Engineer: The target is a fungal clathrin/coatomer adaptor adaptin-like N-terminal domain-containing protein, possibly just one domain of it: MASFLESSYSLVHQDNLSDVPSMSELRTQLEKGTDESKIDTMKRILTIMLNGDPMPQLLMHIIRFVMPSKNKNLKKLLYFYYEICPKLDANGKLKQEMILVCNGIRNDLQAANEFIRGK

The starting nanobody, numbered sequentially along its chain: EVQLQASGGGLVQAGGSLRLSCAASGRTDGIALTAWFRQAPGKEREFVTAIIVEVGIASYTDSVKGRFTISRDNAKNTVYLEMNSLKPEDTAVYYCATLSMSRLHRPYSRGAYAYWGQGTQVTVSS

Modelled complex:
């Protein structure tokens, strides 16, 4: 939690002394933010996760509202999220949402291949 | 492949400060995360802090929160540990270690780290 508090403290300095963001606030920021504001939101999410809170309830929002982005900095954060996020459900089986993640990765790889082929 | 050089340890009185450095050389483009572990005499090596080097996102064990700060300078392939308000309990050999992107889900596990520095001694006296 020290890293989360430090990140929140930094953001609070810019925006006023307010409470730690709720899950609802994080979801809204992912749904309605610009790519630039989503970068900040993803950094906050990754900080919380790296400090031990897996935040499994955000996976579908990230798939829906972050995965389609073509912003290189946001994509970089997305791939760090995929590496850290829990991939198994309570029964030890792969989460159904991971099919969508695999498809999104495939699409990104196809875009890179099209760049090379388009010479 | 990757060589890590940890430095900056020493003897300091309780309440004092030290700054550790972990300089990486070799094939550094595969490093996703750099961590500090420490090992006190007779104890197992334990996680202290880590940073995702590309984006600067950090994690800390509870006993060092608010006292230790990890940072990086990617132009120098170096990670720093600023240690403030040092306590005798912080006395240990401090090791830096790195892991790749595919191991990023296991940052607290020693087994996830492929490359280790030699370590630098930190001694905090009363």
């Amino acid at each position: 939690m020290a890293s989360f508090l430090e990140s929140s403290y930094s953001l609070v300095h810019q925006d006023n002394l307010s409470d730690v963001p709720s899950m609802s606030e994080l979801r809204t920021q992912l749904e309605k933010g610009t790519d630039e504001s989503k970068i900040d939101t993803m950094k906050r999410i990754l900080t919380i996760m790296l400090n031990g809170d897996p935040m499994p309830q955000l996976l579908m929002h990230i798939i829906r509202f972050v995965m389609p982005s073509k912003n290189k900095n946001l994509k970089k954060l997305l791939y760090f999220y995929y590496e850290i996020c829990p991939k198994l459900d309570a029964n030890g089986k792969l989460k159904q949402e991971m099919i969508l993640v695999c498809n999104g990765i495939r699409n990104d790889l196809q875009a890179a291949n099209e760049f090379i082929r388009g010479k | 492949e990757v060589q890590l050089q940890a430095s900056g340890g020493g003897l300091v009185q309780a309440g004092g400060s030290l700054r550790l450095s972990c300089a990486a050389s070799g094939r550094t483009d595969g490093i996703a995360l750099t961590a500090w572990f420490r090992q006190a005499p007779g104890k197992e090596r334990e996680f202290v802090t880590a940073i995702i080097v590309e984006v600067g996102i950090a994690s800390y064990t509870d006993s060092v929160k608010g006292r230790f700060t990890i940072s990086r300078d990617n132009a120098k392939n170096t990670v720093y540990l600023e240690m403030n308000s040092l306590k005798p309990e912080d006395t240990a050999v401090y090791y830096c270690a790195t892991l790749s992107m595919s191991r990023l889900h296991r940052p607290y596990s020693r087994g996830a780290y492929a490359y280790w520095g030699q370590g630098t001694q930190v001694t905090v006296s009363s």

Analyst: All structures and binding outcomes here are predictions from modeled complexes, not measurements.

Engineer: Is L33M/E54W/S59T in the binder harmful or helpful?

Analyst: Very harmful, apparently, and no reliable complex is predicted. In the parent sequence, L33 in CDR1 only grazes target L50. In CDR2, E54 forms a salt bridge with target K76, while S59 hydrogen-bonds to target N51 and the L50 backbone. Tryptophan cannot keep that charge pair, and threonine's extra methyl may crowd the serine's site. The edits are not carried forward.

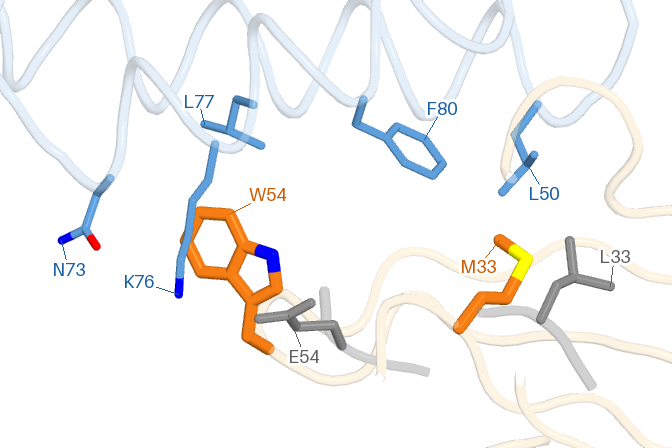
E54W and L33M near target L50, K76, L77 and F80, with old side chains gray, new ones orange and target residues blue. These views use one predicted model apiece and draw its polar contacts as dashes; the discussion ignores those that don't recur across predictions.

Engineer: Does I57Q/A58Y/Y108F make the association less stable?

Analyst: Yes, far less stable by prediction, with no dependable placement of the binder. I57 in CDR2 lies against target K43, L46 and T47, a contact that polar glutamine may suit poorly. Tyrosine adds bulk where A58 hardly reaches the target. In CDR3, Y108 hydrogen-bonds to the target's L50 backbone, and phenylalanine lacks its hydroxyl. Any of these could contribute.

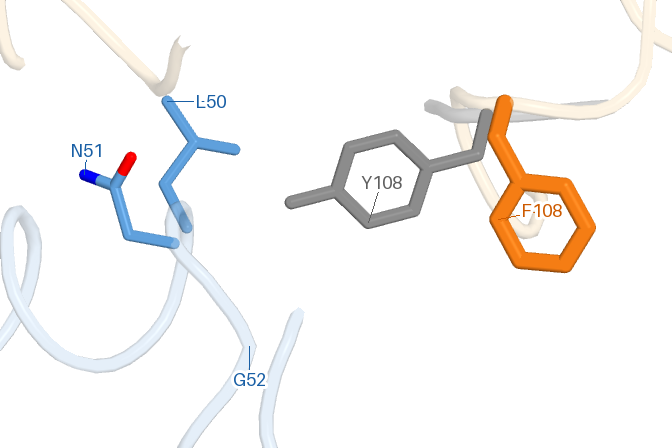
Y108F, overlaid on the parent's pose, near target L50, N51 and G52.

Engineer: Weaker or stronger: the binder with I52D/H105Y?

Analyst: Much weaker, the prediction says, and its position becomes uncertain. The binder's I52 in CDR2 rests on target L50 and F80. Aspartate would put a charge against those hydrophobic side chains, which is usually costly. H105 in CDR3 touches target I84, and the effect of enlarging it cannot be separated out.

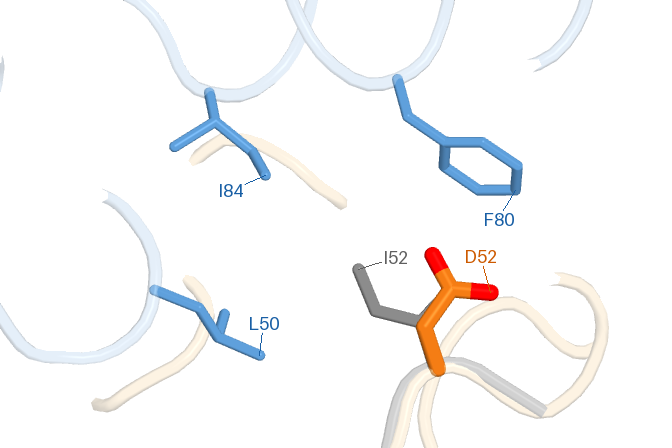
I52D, overlaid on the parent's pose, near target L50, F80 and I84.

Engineer: Is E54D/Y108H harmful or helpful?

Analyst: Neither, apparently: predicted binding is about the same. The shorter D54 keeps the salt bridge to target K76 and the contact with F80. H108 retains the hydrogen bond to the target's L50 backbone and also leans on N51. The binder shifts, and its L104 loses target E83. Preserving the charge and the hydrogen bond may be why the pair is tolerated, but the parent sequence stays.

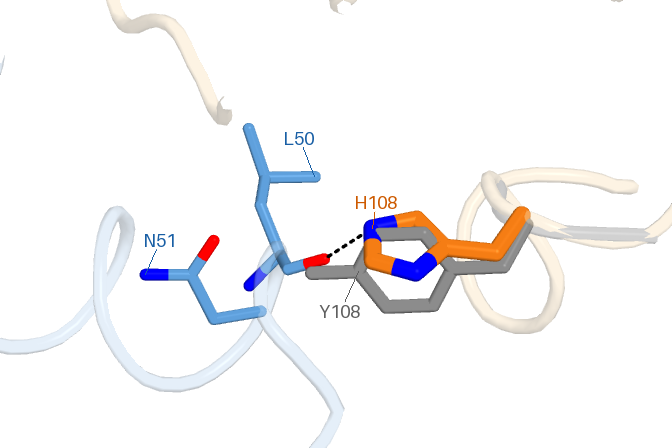
Y108H near target L50 and N51, with the old binder overlaid on the new pose.

Engineer: Does A58Y/Y108W make the association less stable?

Analyst: Yes, it is predicted to be much less stable, and no convincing complex emerges. Both edits add bulk near target L50 and N51, where binder A58 makes only glancing contact and Y108 bonds to the backbone. Tryptophan can donate a hydrogen bond, but with different geometry. A58Y has now appeared in two poor variants, though never alone.

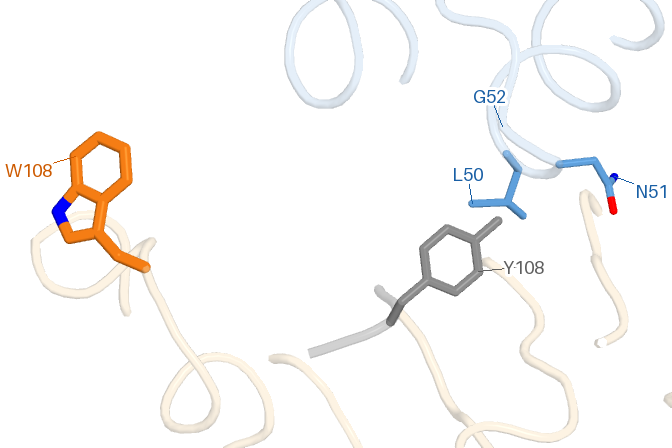
Y108W, overlaid on the parent's pose, near target L50, N51 and G52.

Engineer: Weaker or stronger: the binder with A58K/Y108R?

Analyst: Stronger, according to the prediction. R108 keeps the hydrogen bond to the target's L50 backbone, adds bonds to both the backbone and side chain of N51, and lies against that residue. Arginine's flexible reach and multiple donors suit such a cluster of acceptors. K58, like the alanine, scarcely touches the target, and binder L104 loses target I84. The contacts suggest arginine matters more, but neither edit is isolated. Both enter the parent sequence.

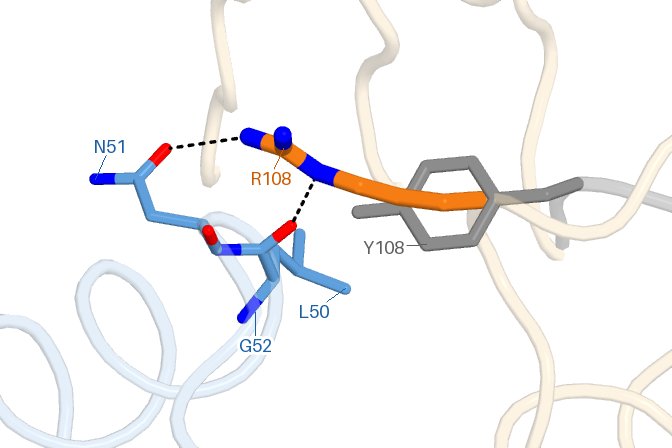
Y108R near target L50, N51 and G52.

Engineer: Is E54Q/S59Y/M101Y harmful or helpful?

Analyst: Apparently very harmful, as the modeled binder finds no clear position. Glutamine removes the charge that E54 pairs with target K76. Tyrosine at 59 is probably too long to reproduce serine's hydrogen bonds. M101 in CDR3 fits against target F80 and E83, where a rigid ring may adapt less well than methionine.

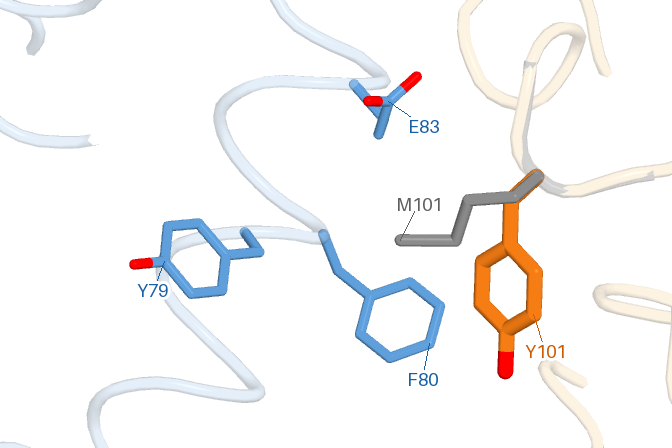
M101Y, overlaid on the parent's pose, near target Y79, F80 and E83.

Engineer: Does I57M/S59Q/L104E make the association less stable?

Analyst: Yes, the computed association is far less stable, with no trustworthy arrangement. I57 now spans target K43, L46, T47 and L50, and methionine changes the shape of that fit. Glutamine moves the polar group at 59 farther out. L104 in CDR3 rests on target F80 and E83, so glutamate there could both sacrifice hydrophobic contact and repel E83.

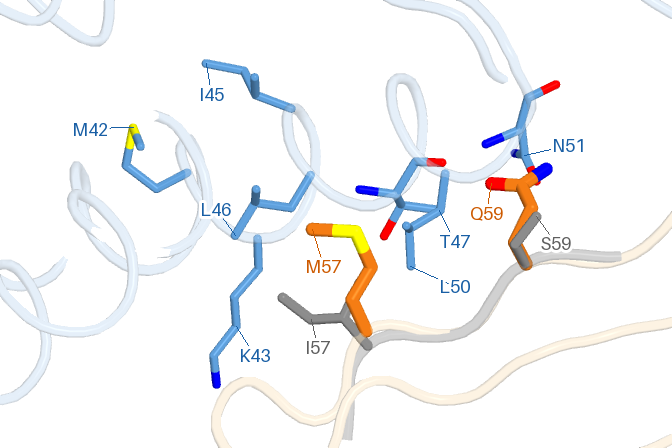
S59Q and I57M, overlaid on the parent's pose, near target K43, L46, T47, L50 and N51.

Engineer: Weaker or stronger: the binder with I57Q/P107W?

Analyst: Far weaker in the prediction, which cannot settle on a binding mode. Both original residues touch target L50, I57 from CDR2 and P107 from CDR3. Glutamine makes one contact polar, and tryptophan makes the other much bulkier. Disturbing both sides of that leucine is a plausible cause.

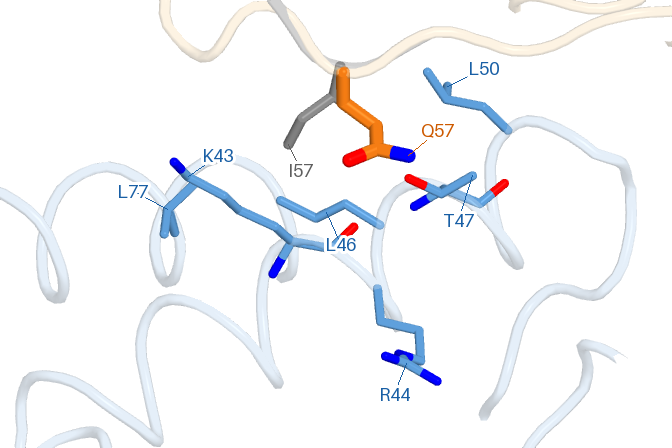
I57Q, overlaid on the parent's pose, near target K43, L46, T47 and L50.

Engineer: Is V55G/M101R/L104Y harmful or helpful?

Analyst: Severely harmful, apparently, leaving no credible modeled complex. All three original residues contact target F80, and V55 in CDR2 also meets target K76 and L77. Glycine removes that side chain, while arginine and tyrosine put larger, more polar groups beside the ring. Arginine could in principle pair with target E83, but no benefit shows in this combination.

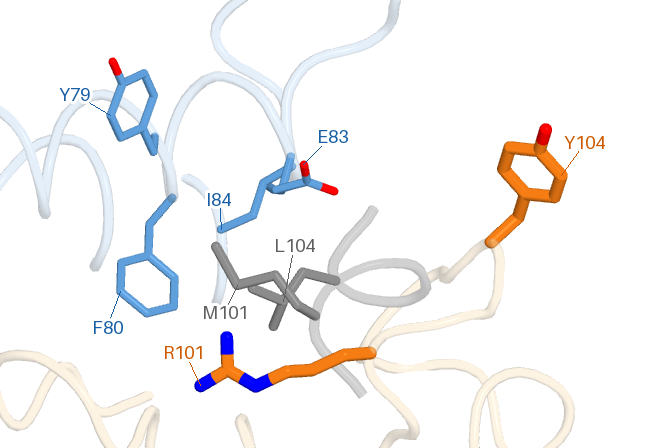
L104Y and M101R, overlaid on the parent's pose, near target Y79, F80, E83 and I84.

Engineer: Does K58H/S59H/M101F make the association less stable?

Analyst: Yes, a large loss of stability is predicted, and the docking is unresolved. K58 has little target contact to lose. Histidine at 59, however, may not fit where serine bonds to target L50 and N51. Phenylalanine keeps 101 hydrophobic but changes its shape against target F80. The blame cannot be divided.

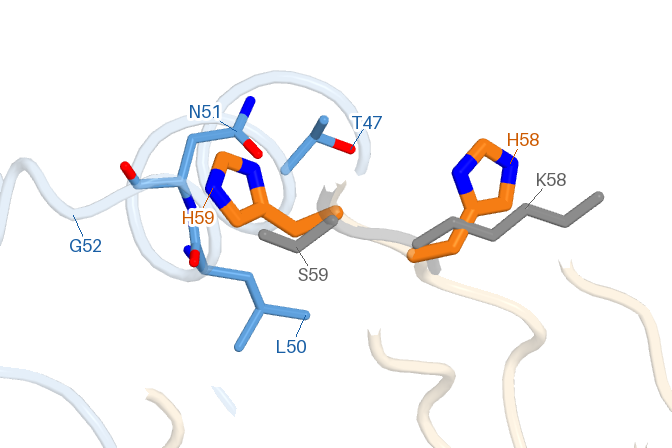
S59H and K58H, overlaid on the parent's pose, near target T47, L50, N51 and G52.

Engineer: Weaker or stronger: the binder with V55I/R103G/P107V?

Analyst: Stronger, as modeled. I55 keeps valine's contacts with target L77 and F80, though not K76, and V107 takes over proline's contact with target L50. Position 103 in CDR3 has no lasting target contact before or after. The binder's K58 gains a backbone hydrogen bond to target N51, while R108 loses its bond to the L50 backbone. These contacts do not clearly explain the gain; a better hydrophobic fit or a more adaptable CDR3 might. All three edits join the parent sequence.

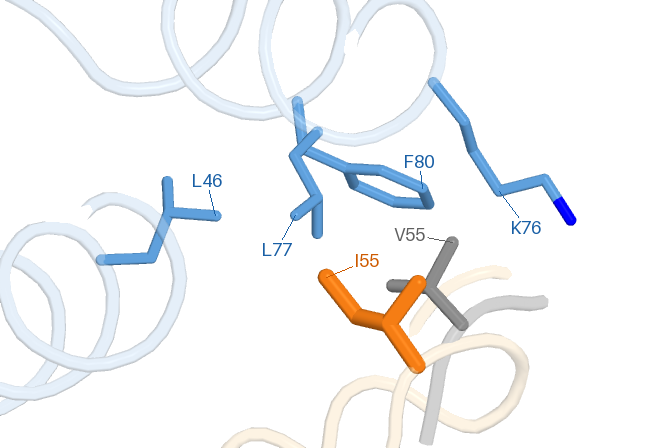
V55I near target L46, K76, L77 and F80.

Engineer: Is I55V/K58T/V107P harmful or helpful?

Analyst: Very harmful, going by the prediction. The binder shifts. V55 touches target K76 again along with L77 and F80, and P107 still meets target L50, but T58 loses lysine's backbone hydrogen bond to target N51. Since that bond uses the main chain, its loss probably reflects how the loop sits. Two edits reverse earlier ones, yet K58T prevents a clean test of them.

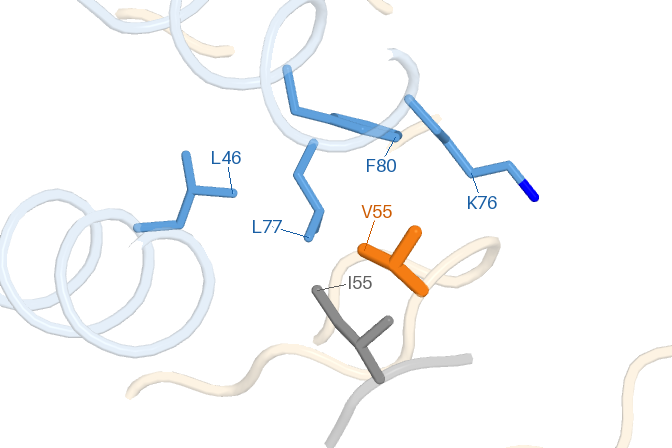
I55V near target L46, K76, L77 and F80.

Engineer: Does E54W/I55H/M101K make the association less stable?

Analyst: Yes, dramatically so in the prediction, with no well-defined bound position. Tryptophan again removes the salt bridge to target K76. Histidine brings polarity to I55's contact with target L77 and F80, and lysine brings a charge to M101's contact with F80 and E83. As with arginine, a possible pairing with E83 does not rescue the variant.

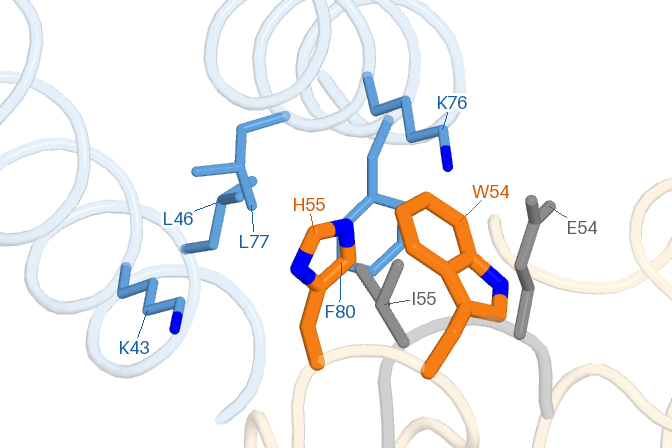
I55H and E54W, overlaid on the parent's pose, near target L46, K76, L77 and F80.

Engineer: Weaker or stronger: the binder with I52W/I55V/S59L?

Analyst: Predicted to be much weaker, despite some new contacts. W52 reaches target L46 as well as L50 and F80, and V55 keeps L77 and F80. In the shifted complex, binder L104 regains target I84 and R108 hydrogen-bonds to target N51. But L59 loses both of serine's hydrogen bonds, the backbones of binder K58 and Y60 let go of N51, and I57 leaves target K43. The added contacts seem a poor exchange for that polar network.

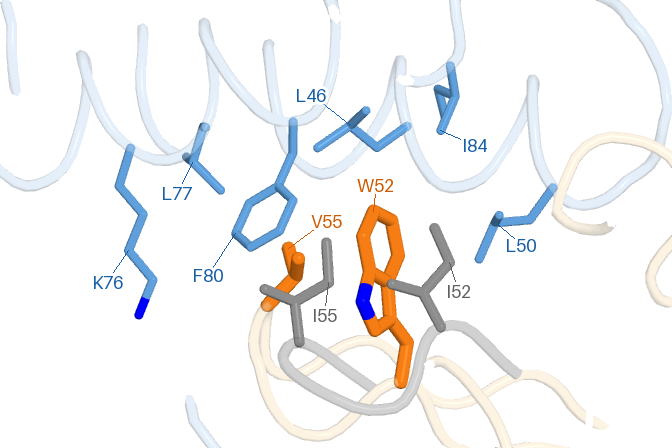
I55V and I52W near target L46, L50, L77 and F80.

Engineer: Is I55V/R108Y harmful or helpful?

Analyst: Apparently very harmful to predicted binding, although both edits restore starting residues. V55 touches target L77 and F80 just as isoleucine does. R108, which in this parent sequence simply rests against target N51, gives way to a tyrosine that hydrogen-bonds to the backbone of target L50 and G52. The contacts do not explain the loss, but it suggests that I55, R108 or both matter here.

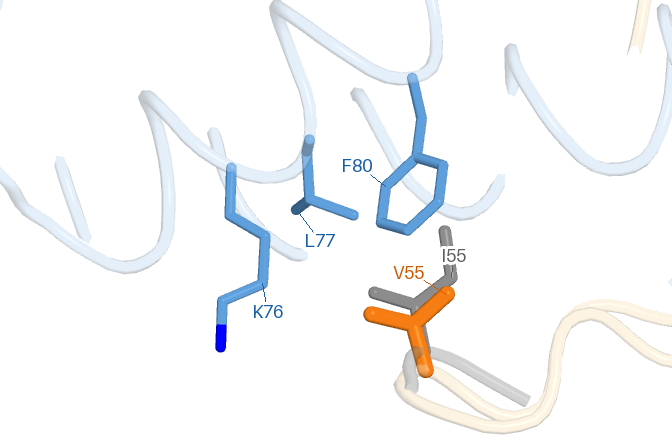
I55V near target K76, L77 and F80, with the old binder overlaid on the new pose.

Engineer: Does I52V/S59F make the association less stable?

Analyst: Yes, the modeled association is much less stable. The binder's smaller V52 keeps target F80 but loses L50. F59 touches L50 without either of serine's hydrogen bonds. The binder moves, breaking E54's salt bridge to target K76 and the backbone bonds from K58 and Y60 to target N51. Those backbone bonds also vanish in the leucine variant, suggesting that serine helps hold this stretch in place, though position 52 changes both times.

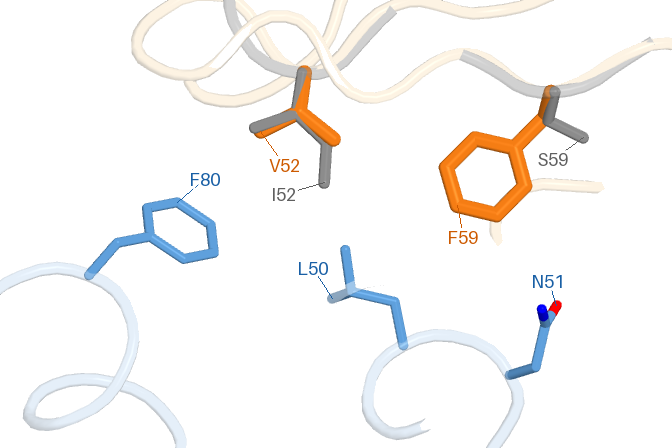
S59F and I52V near target L50, N51 and F80, with the old binder overlaid on the new pose.

Engineer: Which design comes out best overall?

Analyst: The one carrying V55I/A58K/R103G/P107V/Y108R. It is predicted to bind far better than the start, with moderate confidence in its interface: EVQLQASGGGLVQAGGSLRLSCAASGRTDGIALTAWFRQAPGKEREFVTAIIVEIGIKSYTDSVKGRFTISRDNAKNTVYLEMNSLKPEDTAVYYCATLSMSGLHRVRSRGAYAYWGQGTQVTVSS

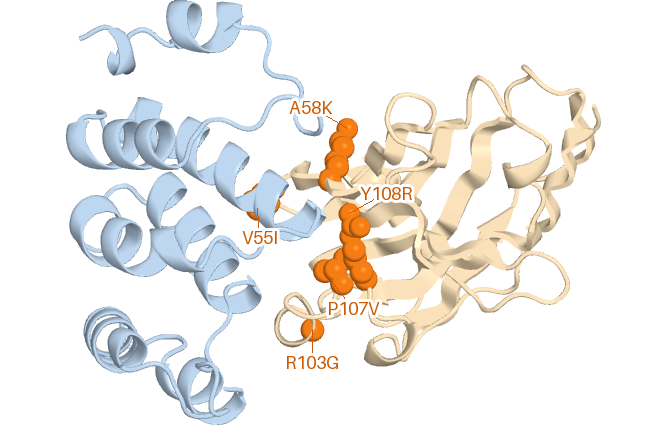
The whole final complex, with the target pale blue, the binder pale orange and side chains that differ from the start as orange spheres.

Engineer: What does this target want from a binder?

Analyst: The predictions favor moderately sized hydrophobic side chains over its helical surface. Binder I52 bridges target L50 and F80, I55 covers L77 and F80, and I57 lies along K43, L46, T47 and L50. From CDR3, M101 and L104 meet target F80 and E83, H105 meets I84, and V107 joins CDR1's L33 at L50.

They also favor polar anchors. An acidic residue at binder 54 pairs with target K76. A small serine at 59 bonds to target N51 and the L50 backbone, while the backbones of K58 and framework Y60 hold N51, with R108 alongside.

They disfavor replacing S59, removing the charge at 54, and putting polar groups or bulky rings into the hydrophobic contacts. Because every step combines edits, these preferences are inferred from patterns, and no single residue's contribution is established.